Changes to a nanobody against an Acinetobacter DUF2218 protein

The target was a DUF2218 domain-containing protein from Acinetobacter: MKSTADIFTTDAARIAKRLVNHWKHKFEIEQESSSFTIIMPEAWVLLSPQPEHLHVSIEASEEKLSHLEHVVLDHLIRMGQTPLTATWTQV

The starting nanobody, numbered sequentially along its chain: QVQLVESGGGLVRPGGSLRLSCAASGSITDDYVMGWYRQAPGKQRELVARIRSWAPPDYADSVKGRFTISRDNAKNAVYLQMNSLKPEDTAVYYCNAYDLEDVFEEYWGQGTQVTVSS

Modelled complex:
Amino acid sequence: MKSTADIFTTDAARIAKRLVNHWKHKFEIEQESSSFTIIMPEAWVLLSPQPEHLHVSIEASEEKLSHLEHVVLDHLIRMGQTPLTATWTQV
Amino acid sequence: QVQLVESGGGLVRPGGSLRLSCAASGSITDDYVMGWYRQAPGKQRELVARIRSWAPPDYADSVKGRFTISRDNAKNAVYLQMNSLKPEDTAVYYCNAYDLEDVFEEYWGQGTQVTVSS
């Protein structure tokens, strides 16, 4: 199952890098250009920063996907030290 | 290990109020994200409210302005104040928690029934 959101922020690259730096000690990180993939047990999270939003993609089992949506947003808020909202679209 | 126990559910008339409590046993730190979910018969469990020490509380659109989540770290407890209750709020309400640093382990309470009816 896959879920995506565009989180409006002009600080996407900084927030994404802070989350990657926080998680690189716990999960494997793959980087392509300005995007990061965080490899988790039976899941992955793609962070793709853009000038006016952070594009987030999560792939996980149906039973874990909703929890990971909350987890990723909670961490992004913590890393950005700013209110963020996400509307998740399951694909 | 964290255990969560809900209380405060019951039967109430439309427009009434209830306060739900969630007592946690074990070590709950400021890094825990805590919240309330609800499930009506035959429906999916849905988020009601979440509280985090580093961000404002989060609410489902259907409860904004009527419900207030709060947390008392000294009592190791989370509360949901429910005002202007509607029949649509009828559900089993569950307390939920996870540690920001251990993202794959969620804790759930047994639930408390809230029934809003004439």

All structures and effects on binding described here came from computation, not experiment.

1. The binder was altered by R52Y in CDR2, where Arg52 had lain against the target's Asp74 in a salt bridge. Its predicted grip loosened. Tyr52 still touched Asp74 and hydrogen-bonded to it, but nearby Trp54 lost its bond to that residue's backbone. Perhaps the ring crowded the loop.

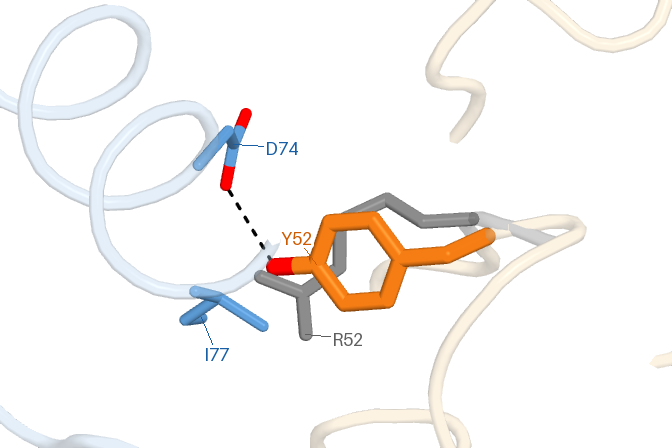
R52Y beside Asp74 and Ile77, with the old side chain gray, the new one orange and target residues blue. The close-ups each come from a single predicted structure, whose polar contacts are dashed; the discussion ignores those that don't recur across predictions.

2. F104G removed a CDR3 ring that rested on the target's Phe27, Met40 and Pro41. Relative to the incumbent, still the starting design, the modeled association weakened greatly. Glycine made no lasting contact, and although the binder's Val103 picked up Phe27 and Met40, it probably could not cover this hydrophobic patch alone.

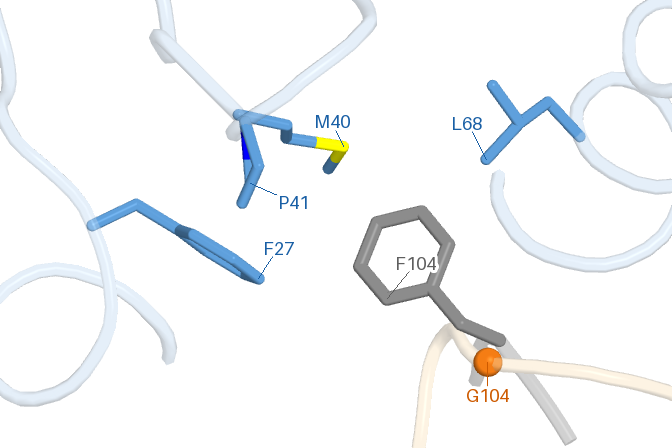
F104G with the target's Phe27, Met40, Pro41 and Leu68.

3. V33L/E106D changed CDR1's Val33, which touched the target's Asp74, and CDR3's Glu106, which hydrogen-bonded to its His67. When the pair was modeled, the complex was severely destabilized. No reliable binding mode emerged, so I could not separate leucine's extra bulk from aspartate's shorter reach.

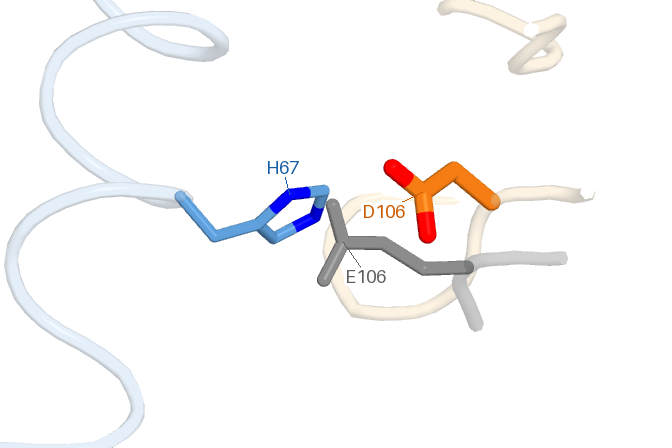
E106D next to the target's His67.

4. R52L replaced the arginine paired with the target's Asp74. With this swap, the binder was expected to outbind the incumbent, and it took over. Leu52 stayed against Asp74, while the binder's Ala55 reached the target's Ile77 and Val33 lost its contact. The salt bridge was evidently dispensable, perhaps because the binder's Arg50 already supplied one, and leucine may have fitted better than arginine or tyrosine.

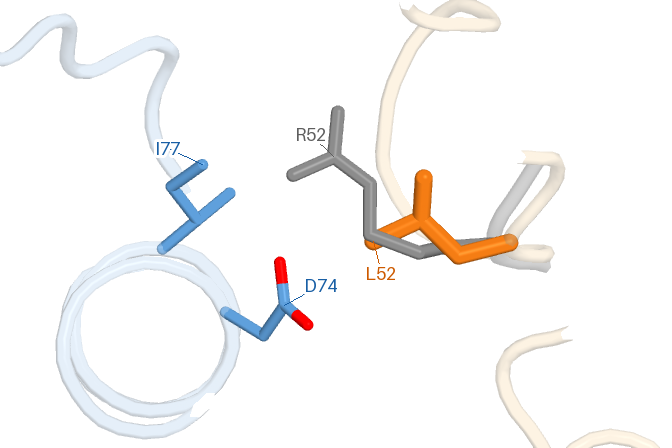
R52L with the target's Asp74 and Ile77.

5. Y98K altered CDR3's Tyr98, which lay on the target's His67 and Val71 and hydrogen-bonded to Asp74. The predicted grip became far looser, and the binder could not be placed with confidence. Lysine could in principle pair with aspartate, but presumably made a poor substitute for a flat ring against this helix.

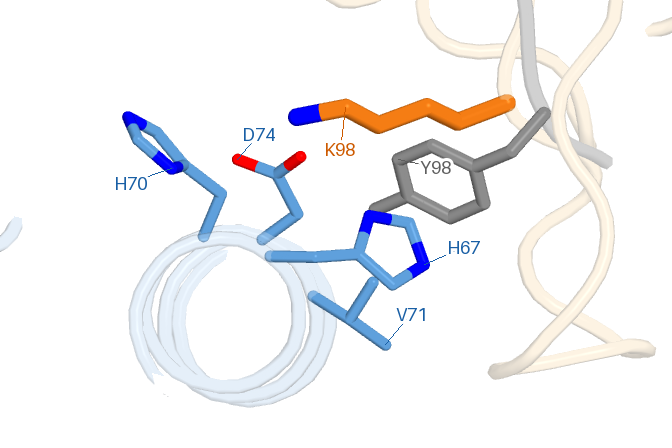
Y98K among the target's His67, His70, Val71 and Asp74.

6. R50T/F104L changed Arg50, which touched the target's His70 and salt-bridged Asp74, along with Phe104 on the hydrophobic patch. Relative to the incumbent, the computed association was much weaker. There was no trustworthy pose to inspect, and either the lost charge or the lost ring could have been responsible.

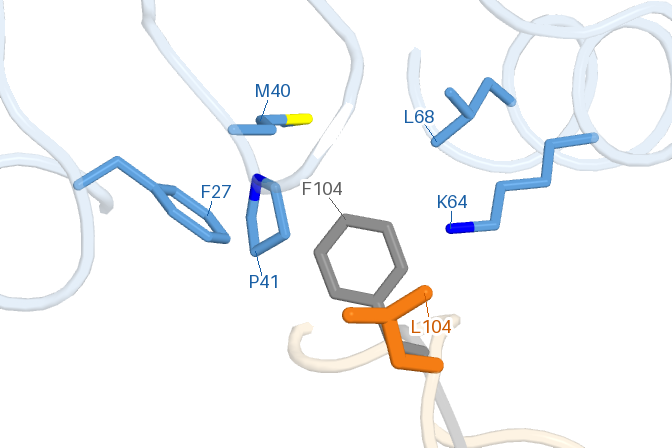
F104L laid onto the earlier design's pose, with the target's Phe27, Met40, Pro41, Lys64 and Leu68.

7. L100Y enlarged a CDR3 residue that leaned on the target's His75 and Arg78 and bonded to His75 through its backbone. When it was modeled, the complex was stabilized, and this design became the incumbent. Tyr100 kept the same partners, while Ala55 let go of the target's Ile77. I suspect an aromatic face suited the flat histidine and arginine groups better than leucine did.

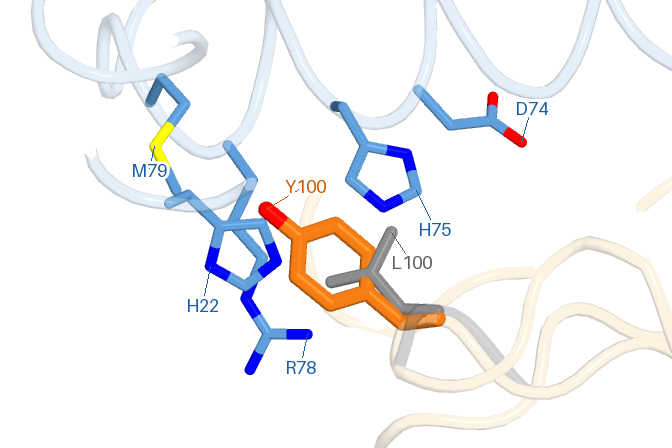
L100Y with the target's His22, Asp74, His75, Arg78 and Met79.

8. Y32W/D99N changed one residue in CDR1 and one in CDR3, neither in steady contact with the target. With both swaps, the binder was predicted to track the incumbent closely, and they were not kept. The new side chains made no lasting contact either, which probably explains the indifference.

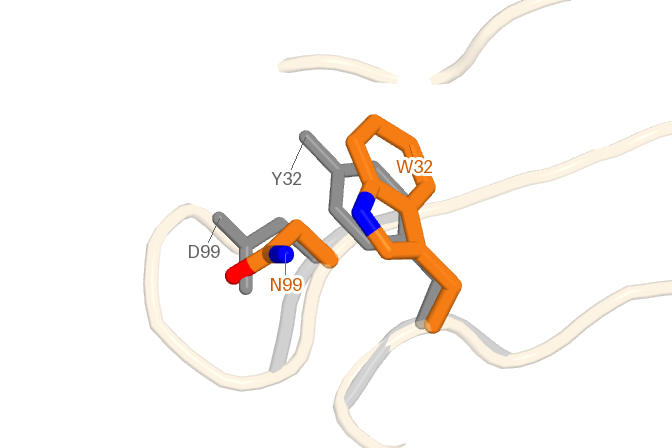
Y32W/D99N, with no target residue close enough to draw.

9. The binder was altered by Y98T/Y100T, removing the rings that lay on the target's His67 and Val71 and on its His75 and Arg78. Its predicted grip slackened drastically, and no convincing pose remained. Threonine's hydroxyl sits on a short side chain that probably could not span these gaps, though the two losses could not be apportioned.

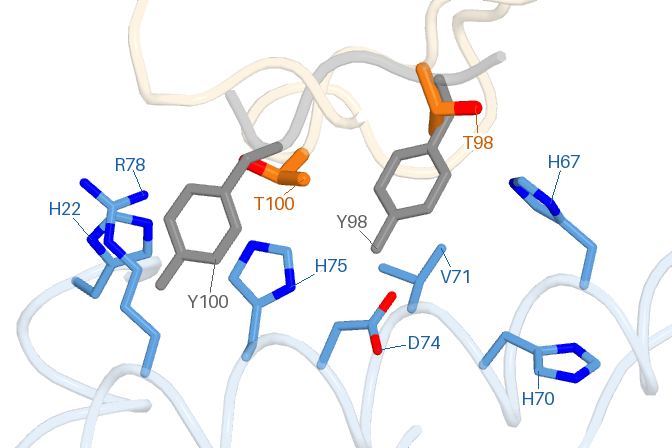
Y98T/Y100T with the target's His22, His67, His70, Val71, Asp74, His75 and Arg78.

10. D102E/E105P changed CDR3's Asp102, which only grazed the target's Lys26, and Glu105, which had no steady partner. Relative to the incumbent, the modeled association strengthened, and both swaps were carried forward. Glu102 formed a salt bridge with Lys26 as the binder's Glu101 gave up its bonds there. Val103 gained the target's Trp23 and Phe27, and Phe104 traded Phe27 for Lys64. Glutamate's reach may have helped, or Pro105, itself out of contact, may have stiffened the loop; neither was tested alone.

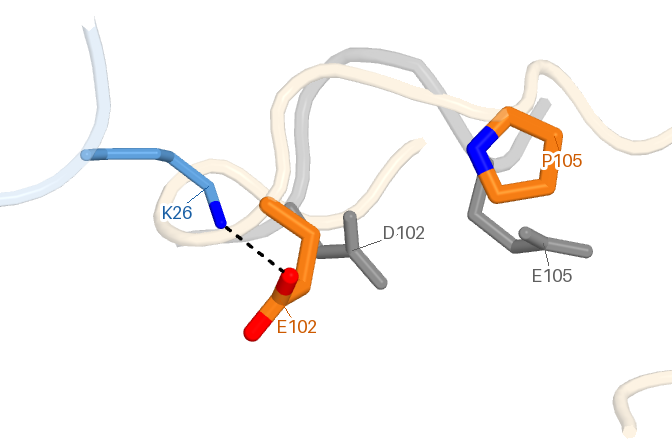
D102E/E105P with the target's Lys26.

11. Y98A cut back the tyrosine that spanned the target's His67, Val71 and Asp74. When it was modeled, the complex was destabilized. Ala98 merely brushed His67, and the binder's Phe104 lost touch with that histidine. Elsewhere in CDR3, Glu101 regained its backbone bond to the target's Lys26 and Val103 reached Met40, which may have cushioned the loss.

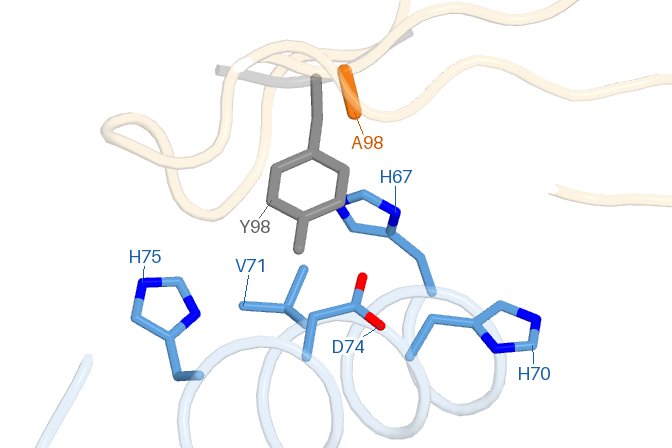
Y98A with the target's His67, His70, Val71, Asp74 and His75.

12. Y100L restored leucine where tyrosine lay on the target's His75 and Arg78. With this reversion, the binder was expected to fall far short of the incumbent. Leu100 kept those contacts and added Asp74, but the binder's Phe104 came away from Met40 and Pro41. The tyrosine may therefore have helped seat the whole loop.

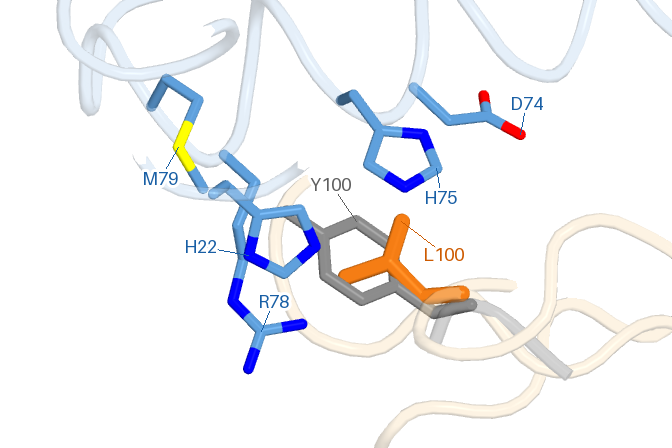
Y100L with the target's His22, Asp74, His75, Arg78 and Met79.

13. D31E lengthened the CDR1 aspartate that formed a salt bridge with the target's Arg78. The predicted grip stayed about as it was, and the incumbent stood. Glu31 made the same bridge, suggesting that either acid could reach the flexible arginine.

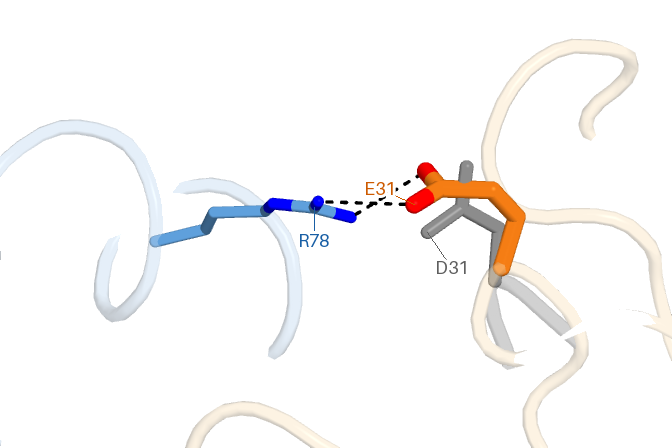
D31E beside the target's Arg78.

14. Y98F removed only the hydroxyl through which Tyr98 bonded to the target's Asp74. Relative to the incumbent, the computed association weakened sharply. Phe98 still lay on His67 and Val71, which pointed to the missing hydrogen bond. Alanine lacked that bond too yet cost less, a difference the contacts did not settle; perhaps the bare ring shut water away from the carboxylate.

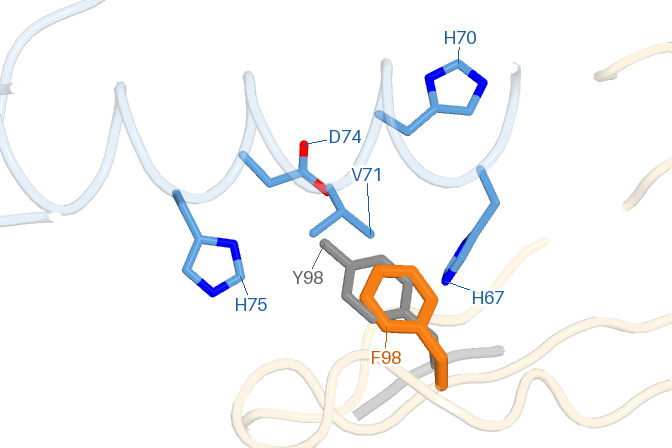
Y98F with the target's His67, His70, Val71, Asp74 and His75.

15. W54Y/Y100L changed CDR2's Trp54, which covered the target's Asp74, Ile77 and Arg78 and bonded to the Asp74 backbone, together with Tyr100 on His75 and Arg78. When the pair was modeled, the complex was strongly destabilized. Tyr54 kept the bond but no longer packed against Asp74, and Leu100 lost Arg78, which gained a salt bridge from the binder's Glu101. Since Y100L alone was very costly, this step said little about Tyr54.

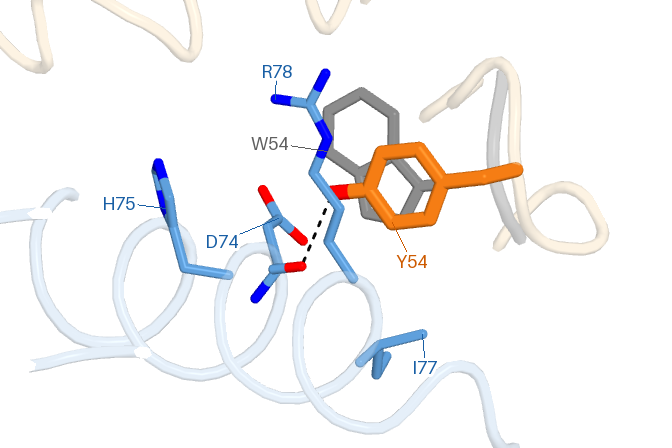
W54Y with the target's Asp74, His75, Ile77 and Arg78.

16. W54M on its own replaced the indole lying across the target's Asp74, Ile77 and Arg78. With methionine there, the binder was predicted to underperform the incumbent by a wide margin. Met54 touched only Arg78 and the pose shifted, breaking the Asp31 salt bridge and lifting Phe104 off the target's Met40 and Pro41. The broad ring and its hydrogen bond had probably fixed the binder's orientation.

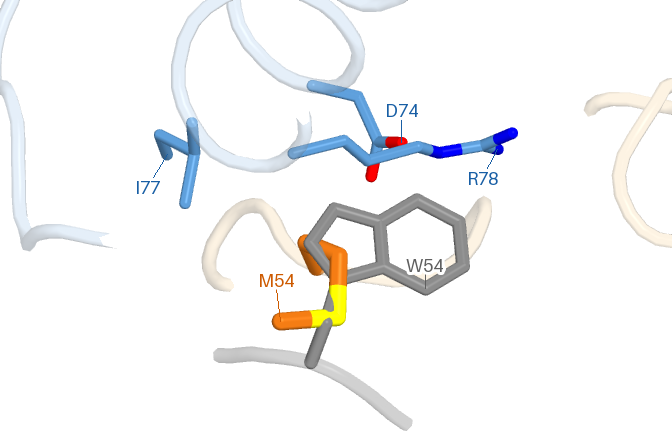
W54M with the target's Asp74, Ile77 and Arg78.

17. The binder was altered by Y100L/E106Y, at Tyr100 on the target's His75 and Arg78 and at Glu106 against its His67. Its predicted grip loosened greatly. Leu100 kept the tyrosine's partners and added Asp74, and Tyr106 still touched His67, so the contacts offered little explanation. The leucine alone could have accounted for the drop.

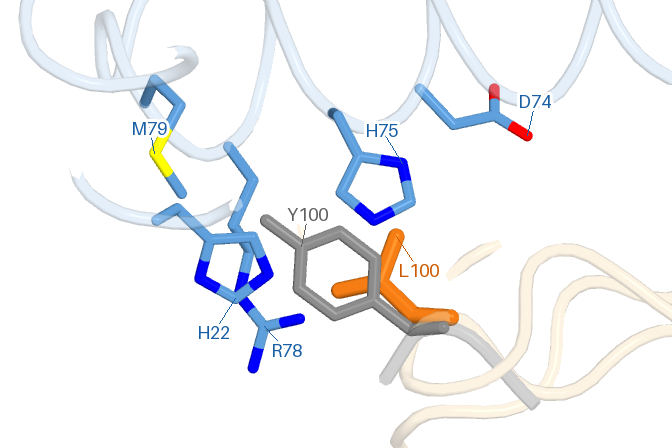
Y100L shown against the target's His22, Asp74, His75, Arg78 and Met79.

The best design came from step 10 and carried R52L/L100Y/D102E/E105P. It had a confidently modeled interface and was predicted to bind far better than the starting nanobody: QVQLVESGGGLVRPGGSLRLSCAASGSITDDYVMGWYRQAPGKQRELVARILSWAPPDYADSVKGRFTISRDNAKNAVYLQMNSLKPEDTAVYYCNAYDYEEVFPEYWGQGTQVTVSS

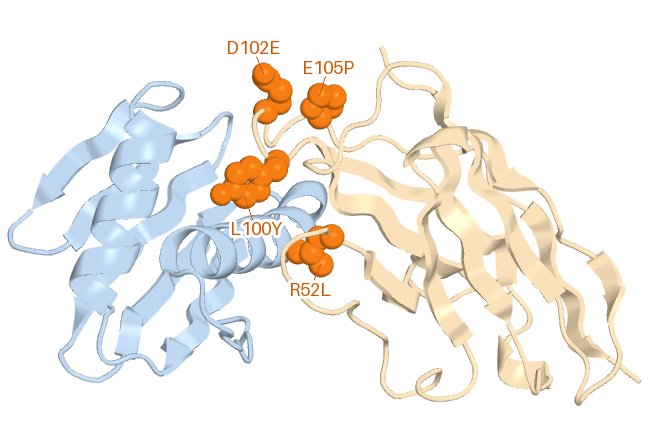
The final complex, with the target pale blue, the binder pale orange and side chains that differ from the start as orange spheres.

The predictions favored three aromatic binder residues along the target's helical surface from His67 to Arg78: Tyr98, with its hydroxyl on Asp74, Tyr100 against His75 and Arg78, and Trp54 over Asp74, Ile77 and Arg78. Beside Asp74 they preferred leucine at binder position 52 to arginine or tyrosine, with Arg50 supplying the salt bridge, although that arginine was never changed alone. At the CDR3 tip they favored hydrophobic bulk, with Phe104 on the target's Met40, Pro41 and Leu68, and Val103, never varied, on Trp23, Phe27 and Val71.

Acids suited the target's basic residues: aspartate or glutamate at binder position 31 for Arg78, and Glu102 for Lys26, the latter supported only in company with Pro105. The changes to avoid, on these models, were stripping the hydroxyl from Tyr98 and trading the ring at binder position 54, 98, 100 or 104 for a small or flexible side chain.